The starting design was a 123-residue nanobody that sat against helices and adjoining loops of its target, a HEPN domain-containing protein from Thermococcus. All structures and binding outcomes described here were computed from models of the complex, and none was measured.

Target sequence: MPDFDPKGFKLVGDYLSSLNNDSGAPPRDAINRTAVGRYYYSAFLQLREVLKNGLKKYPPSLCDKDLRDFIASLEGGSPHAAIIAFLEALKEEINDVRIRQVHNSMVYLRSLRNAADYDLKEMPEIKTPRGSEKVNFSSQSYVRKAQRKYSFVENLLDDEDGDKLEDIIRVRKNTVIDCIKRALKTLR

Starting nanobody sequence: QVQLQESGGGLVQAGGSLRLSCAASGRNYIFVIMGWFRQAPGKEREFVTAINKKGEVLNYADSVKGRFTISRDNAKNTAYLQMNSLKPEDTAVYYCAGAFYEGPDLDEEEAYWGQGTQVTVSS

In silico complex, binder last:
Amino acid sequence: MPDFDPKGFKLVGDYLSSLNNDSGAPPRDAINRTAVGRYYYSAFLQLREVLKNGLKKYPPSLCDKDLRDFIASLEGGSPHAAIIAFLEALKEEINDVRIRQVHNSMVYLRSLRNAADYDLKEMPEIKTPRGSEKVNFSSQSYVRKAQRKYSFVENLLDDEDGDKLEDIIRVRKNTVIDCIKRALKTLR
Amino acid sequence: QVQLQESGGGLVQAGGSLRLSCAASGRNYIFVIMGWFRQAPGKEREFVTAINKKGEVLNYADSVKGRFTISRDNAKNTAYLQMNSLKPEDTAVYYCAGAFYEGPDLDEEEAYWGQGTQVTVSS
């Protein structure tokens, strides 16, 4: 089986968000609730792969129980929480403002996706890094906000002109291991 | 931390030209979108123009189309606003803004801001 590229979910989100409200089309609320989920899962899976691939390349002298436990969390234990906890620790250790924006974006996207999937209210209230926010999934503004949050993540993953997350993981190994240890404490 | 510094403002007669510059700090971050806003006395801050990393202009406000041109130099992490055929109505404090996301516009709440530079166009 060929490997699935998580960027495909972003493309599906873009397709859904561009659909017109033609006769016979599904309700805009349902379309947008679905699109938001695609942006979250695209970002989540890309972050997970960058972390897994980078950490598995660490030399044996750095491969302790904490590193193995964190990789196991990414592979099945609590991957959503593991990524958010890691980003939370990383934003405090590396002086790169993009990391804080990516952490906030992932927190926002996860809250938005949870509401999109499970909250049947017309205007669900979500918790975000800035506090509470009421969401109207019939409005295109919330899909555009999800796209913007996704783009913060993509920039840290794909920035050709600055440091990428994969380079941080490869170069700043001791810092990354400290962040993993802090993330594990949060996950317990 | 991220800092933006505008320069090039000043006093100019109507019909004249000015070129604004906005230098961004940091060599390990390149803004994805850079742009310009302006605020005239007693009015709300308004969008002027923005440009992405590829050098593609996202939009120009209708009031400046054909007269203003945005460009950027990624190697210097700097954006420029060439303002031609200036009118008294262009008098404002001009703010540089930058963001680390891609999109069709520059969201004021997600952006980093310079301190502004005064442009005054006399009759």

Numbering ran sequentially along each chain, not by an antibody scheme. CDR3 supplied most of the interface. Its F100 lay against target V97, R98, Q101 and F152, and its Y101 against target R148, S151 and F152, while its acidic D107, E109 and E110 paired with target R148, R130 and K149, respectively. CDR1 added packing contacts, and K53 in CDR2 formed salt bridges with target D159 and D161. Each trial altered the best design so far, the incumbent, and was judged against it.

Trial 1 combined the binder swaps I30K, D107N and Y112N and gave a far better predicted binder, which became the incumbent. K30 packed against target D161 as the isoleucine had, but brought a positive charge to that acidic loop. N107 stayed against target R148 without the former salt bridge, and N112 only grazed target V97 and Q101, where the tyrosine had packed. The gain could not be assigned to any one swap.

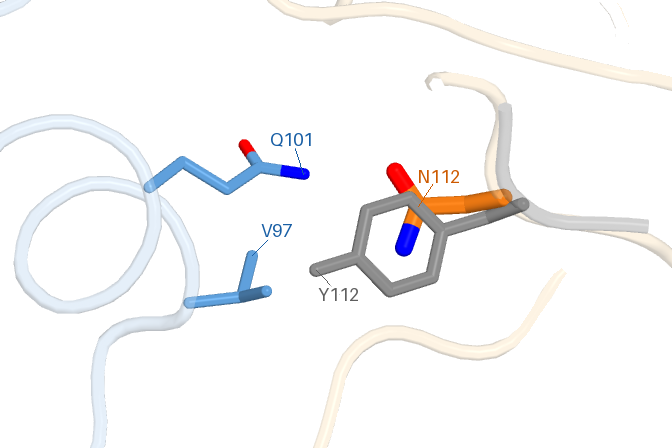
Y112N beside target V97 and Q101, with the old side chain in gray, the new one in orange and target residues in blue. The close-ups each come from a single predicted structure, whose polar contacts are dashed; the text follows the consensus of the predictions, so the two can differ.

In trial 2, E102T and N107D were predicted to weaken binding. The threonine kept the backbone hydrogen bond to target S151 and removed a negative charge near target E154, while D107 restored the salt bridge to target R148. Both changes looked favorable, so the local contacts did not explain the result. Elsewhere, binder Q1 lost its backbone hydrogen bond to target N95.

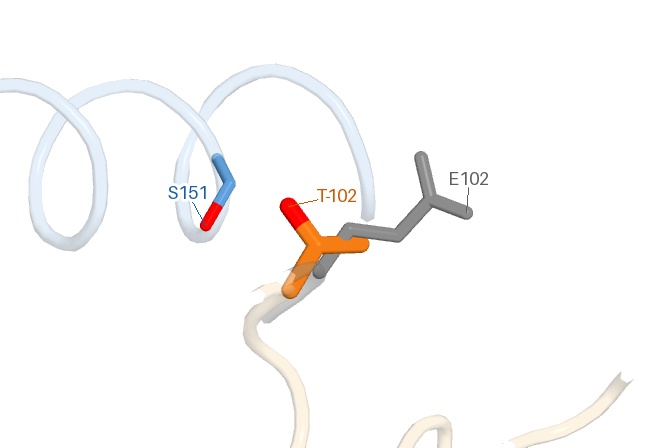
E102T next to target S151.

V32K, E102Y and N112Y, in trial 3, produced a much poorer predicted binder. Where the valine had brushed target N155, K32 formed salt bridges with target D159 and D161. Y102 kept the backbone bond to target S151, and Y112 packed against target V97 and hydrogen-bonded to target Q101. However, binder K53, F100 and Q1 lost contact with target D159, R98 and N95, respectively. The new lysine may have competed with K53 for the same acidic patch.

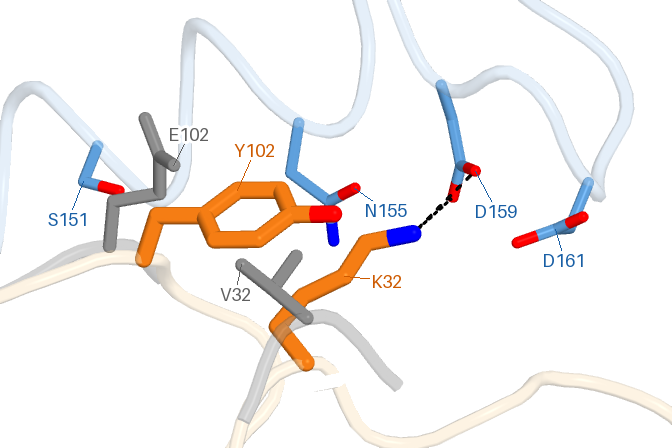
V32K and E102Y with target S151, N155, D159 and D161.

Trial 4 paired N28L with Y101P and was predicted to weaken binding greatly. Binder N28 had shared a backbone hydrogen bond with target D163, and Y101 had covered target R148, S151 and F152. The variant could not be placed reliably, so its contacts were unknown. Proline removes the aromatic ring and constrains the backbone, which plausibly disturbed CDR3.

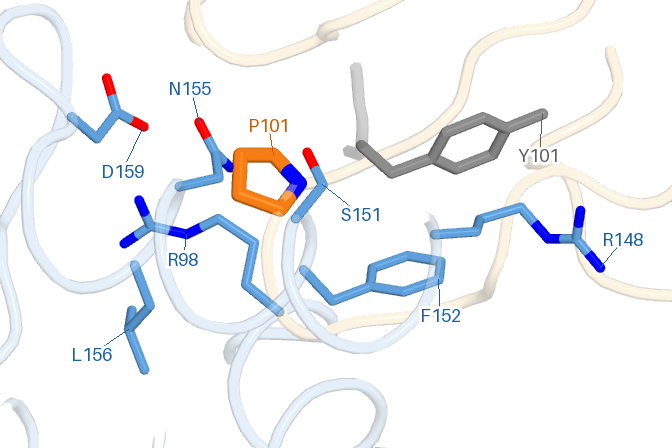
Y101P laid onto the incumbent's pose, near target R148, S151 and F152.

The single swap E109Y made a poorer predicted binder in trial 5. The glutamate's salt bridge with target R130 gave way to a glancing tyrosine contact, and binder Q1 lost its bond to target N95. This arginine appeared to be better served by an opposite charge than by a ring.

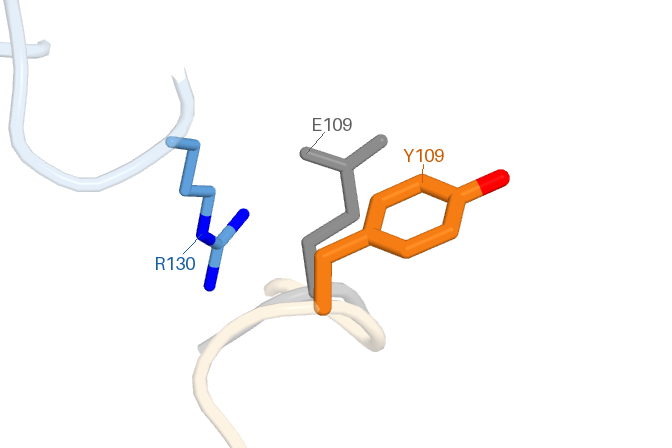
E109Y beside target R130.

Y29F and K30M, tested in trial 6, were predicted to weaken binding. Without the hydroxyl, F29 still touched target D96 and R98 but no longer V97. M30 packed against target D161 without the lysine's charge, and binder K53 lost its salt bridge to target D159. A poorer electrostatic match to the acidic loop was one possible cause.

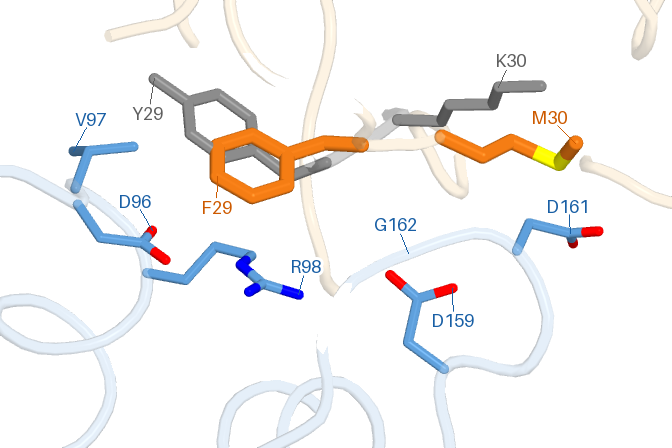
Y29F and K30M among target D96, V97, R98 and D161.

Trial 7 brought together K53I, F100W and N112H, and the result was a far poorer predicted binder. No dependable pose emerged. Isoleucine could not have replaced the salt bridges from binder K53 to target D159 and D161, and tryptophan enlarged a ring already seated against target V97, R98 and F152. The histidine replaced a residue that had hardly engaged the target.

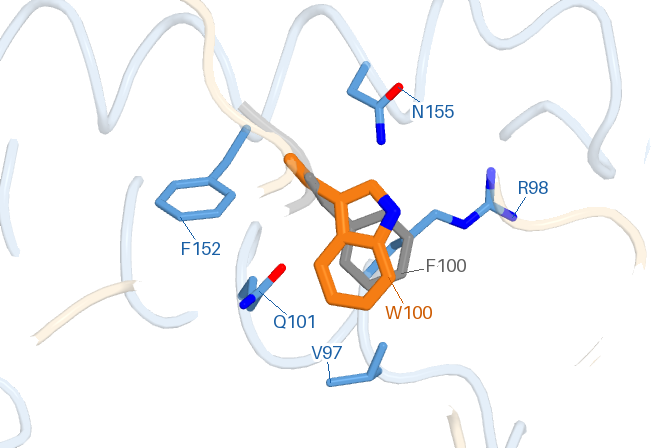
F100W with target V97, R98, Q101, F152 and N155.

Trial 8 isolated F100W, which alone was predicted to weaken binding sharply. The tryptophan retained the phenylalanine's partners and added target Q101, while binder Q1 lost its bond to target N95. These contacts did not account for so large a drop, although the bulkier ring may have fitted the site less well.

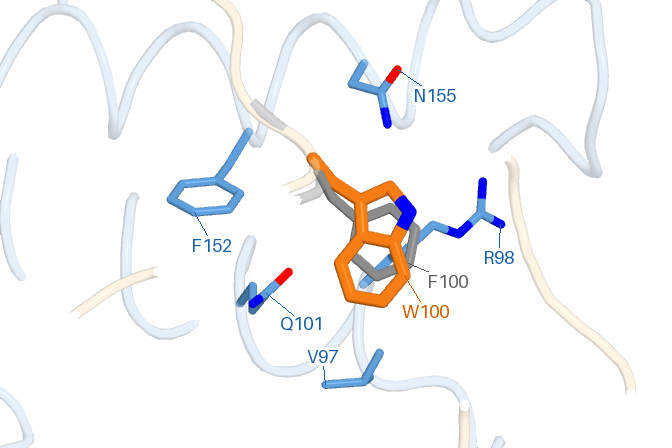
F100W as a single swap, against target V97, R98, Q101 and F152.

In trial 9, Y29A was predicted to strengthen binding, and this variant became the incumbent. The tyrosine had rested on target D96, V97 and R98, whereas the alanine made no lasting contact. Its neighbor, binder N28, now packed against target R98 and hydrogen-bonded to target D96 and the backbone of D163. Removing the ring, which Y29F had retained, seemingly made room for these interactions. Binder Q1 lost its bond to target N95 here too, so that loss alone was an unlikely explanation for the earlier setbacks.

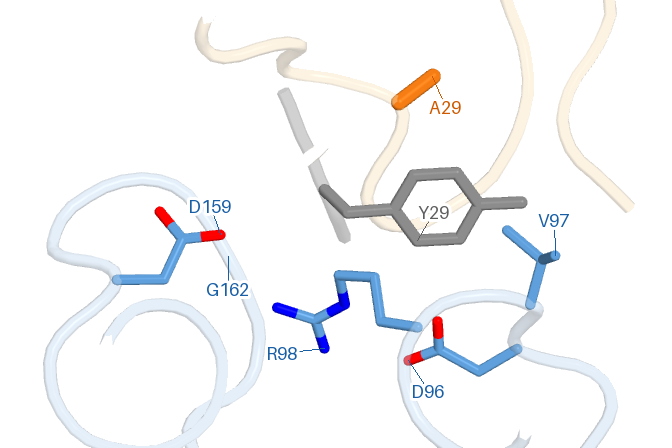
Y29A near target D96, V97 and R98.

E110D and N112Q gave a better predicted binder in trial 10, and both were carried forward. The shorter D110 preserved the packing on target R148 and F152 and the salt bridges to target R148 and K149. The longer Q112 settled against target V97, which the asparagine had only skimmed, and binder E109 gained packing on target R130. Adjusting length while keeping each side chain's chemistry may have improved the fit, though neither swap was tested alone.

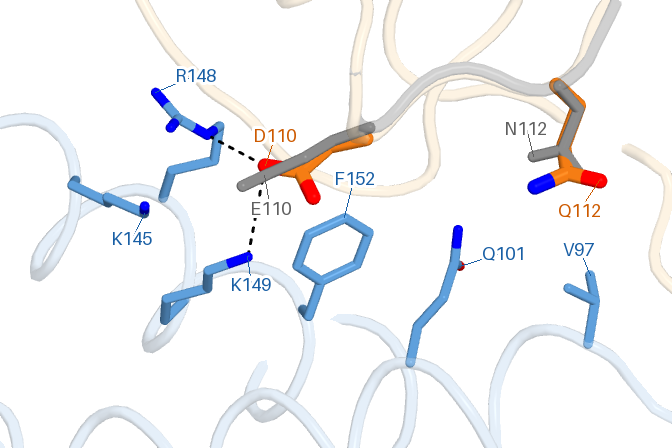
E110D and N112Q with target V97, R148, K149 and F152.

Trial 11 restored two starting residues through N107D and Q112Y and was predicted to weaken binding severely. Binder N107 had lain against target R148 and Q112 against target V97, but the variant's placement was too uncertain to show what replaced these contacts. The result agreed with trials 1 to 3 in favoring neutral amides at these positions, again without separating their effects.

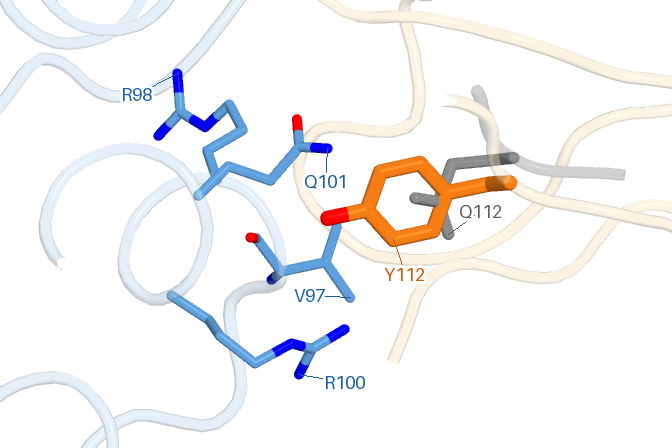
Q112Y beside target V97, R98, R100 and Q101.

With N28S and G103F, trial 12 yielded a much poorer predicted binder. The serine kept a hydrogen bond to target D96 but lost the asparagine's hold on target R98 and D163. F103 packed against target R144, Q147 and R148, where the glycine had made no stable contact. Binder R27 also lost its salt bridge to target D163, and Q112 left target V97. The added packing apparently did not repay these losses, and may itself have shifted CDR3.

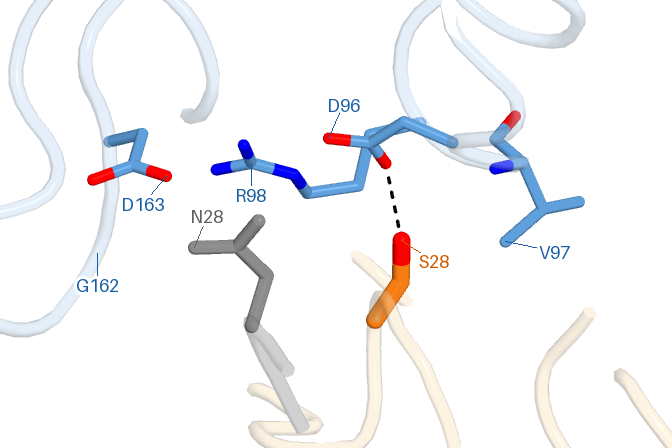
N28S among target D96, R98 and D163.

F100I, D110Y and Q112K, the swaps of trial 13, were predicted to weaken binding greatly, and no trustworthy complex was obtained. They removed the aromatic ring against target V97, R98 and F152, took away the acid paired with target R148 and K149, and put a charge where glutamine had met target V97. Any of these could have contributed.

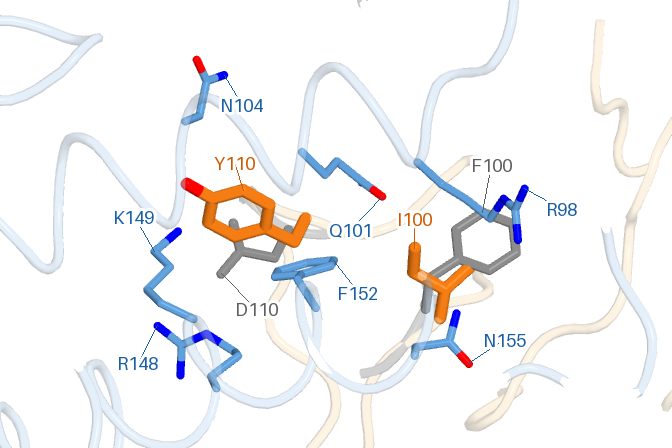
F100I and D110Y laid onto the incumbent's pose, with target R98, R148, K149 and F152.

Trial 14 introduced N28K, Y101W and G103D, giving a far poorer predicted binder whose position on the target was unresolved. Lysine was unlikely to reproduce the asparagine's compact hydrogen bonding with target D96 and D163, despite its complementary charge. Tryptophan may have crowded the tyrosine's site at target R148, S151 and F152, and aspartate may have restricted the loop where glycine had allowed flexibility.

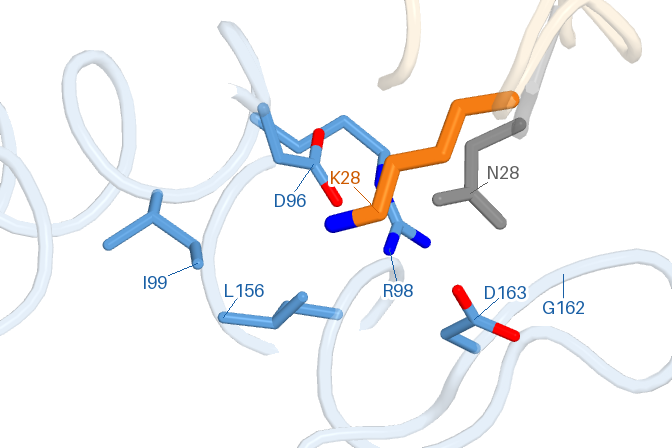
N28K superposed on the incumbent's pose, near target D96, R98 and D163.

On its own, Y101L was predicted to weaken binding drastically in trial 15, leaving no reliable pose. Leucine is hydrophobic, but it lacks the flat ring and hydroxyl of the tyrosine that had lain against target R148, S151 and F152. Because aromatic rings pack well with both arginine and phenylalanine, the result suggested that this site needed more than hydrophobicity.

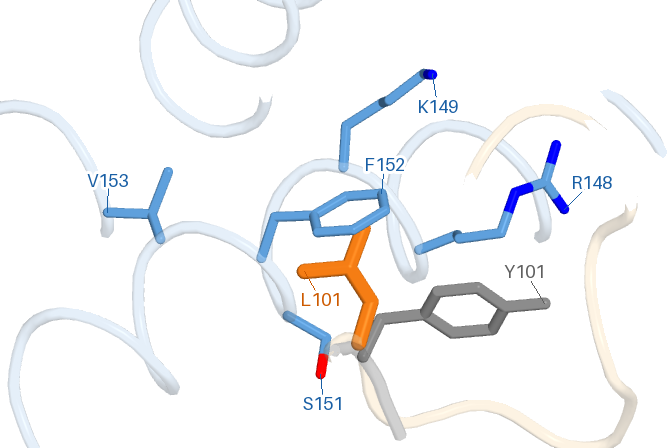
Y101L laid onto the incumbent's pose, beside target R148, S151 and F152.

Trial 16 combined K30L, E109R and D110G into a much poorer predicted binder, which could not be positioned with confidence. The swaps removed the positive charge beside target D161, set an arginine where glutamate had paired with target R130, and deleted the side chain bridging target R148 and K149. Lost charge complementarity was a likely explanation.

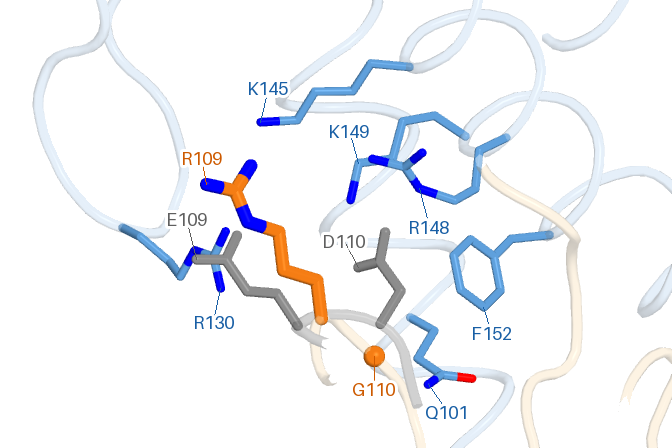
D110G and E109R superposed on the incumbent's pose, with target R130, R148, K149 and F152.

In trial 17, N28Y, P104E and D110L were predicted to weaken binding by a wide margin, and the new contacts could not be established. Tyrosine replaced the small amide bonded to target D96 and D163, and leucine could not pair with target R148 and K149. Binder P104 had made no persistent contact, although it may have shaped the loop.

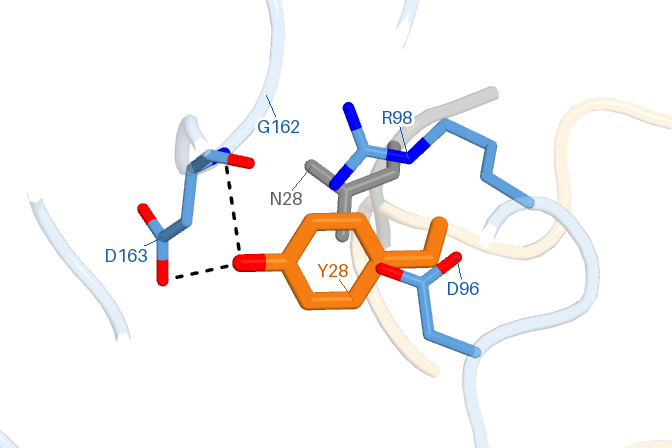
N28Y near target D96, R98, G162 and D163.

The best design overall was the incumbent from trial 10, which carried Y29A, I30K, D107N, E110D and Y112Q relative to the start. It was a far better predicted binder than the starting nanobody, and its interface was modeled with confidence.

Final nanobody sequence: QVQLQESGGGLVQAGGSLRLSCAASGRNAKFVIMGWFRQAPGKEREFVTAINKKGEVLNYADSVKGRFTISRDNAKNTAYLQMNSLKPEDTAVYYCAGAFYEGPDLNEEDAQWGQGTQVTVSS

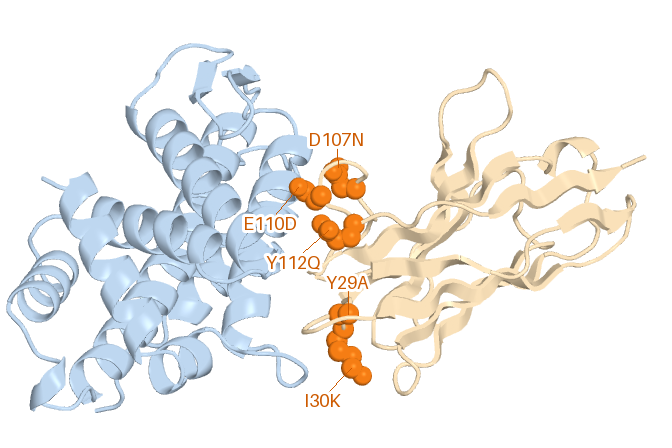
The final complex, with the target in pale blue, the binder in pale orange and side chains that differ from the start as orange spheres.

Taken together, the predictions favored an aromatic center flanked by complementary charges. Binder F100 and Y101 formed that center around target F152, and single swaps argued against enlarging the first to tryptophan or reducing the second to leucine. Acids at binder positions 109 and 110 suited target R130, R148 and K149, while binder R27, K30 and K53 suited the acidic target loop bearing D159, D161 and D163. A small residue at binder position 29 was preferred, apparently because it let N28 engage target D96, R98 and D163. Asparagine at binder position 107 and glutamine at 112 were also favored, though only on the evidence of combined swaps. The changes to avoid were reshaping the aromatic pair, removing or reversing the matched charges, and adding bulk or new salt bridges at the expense of existing contacts.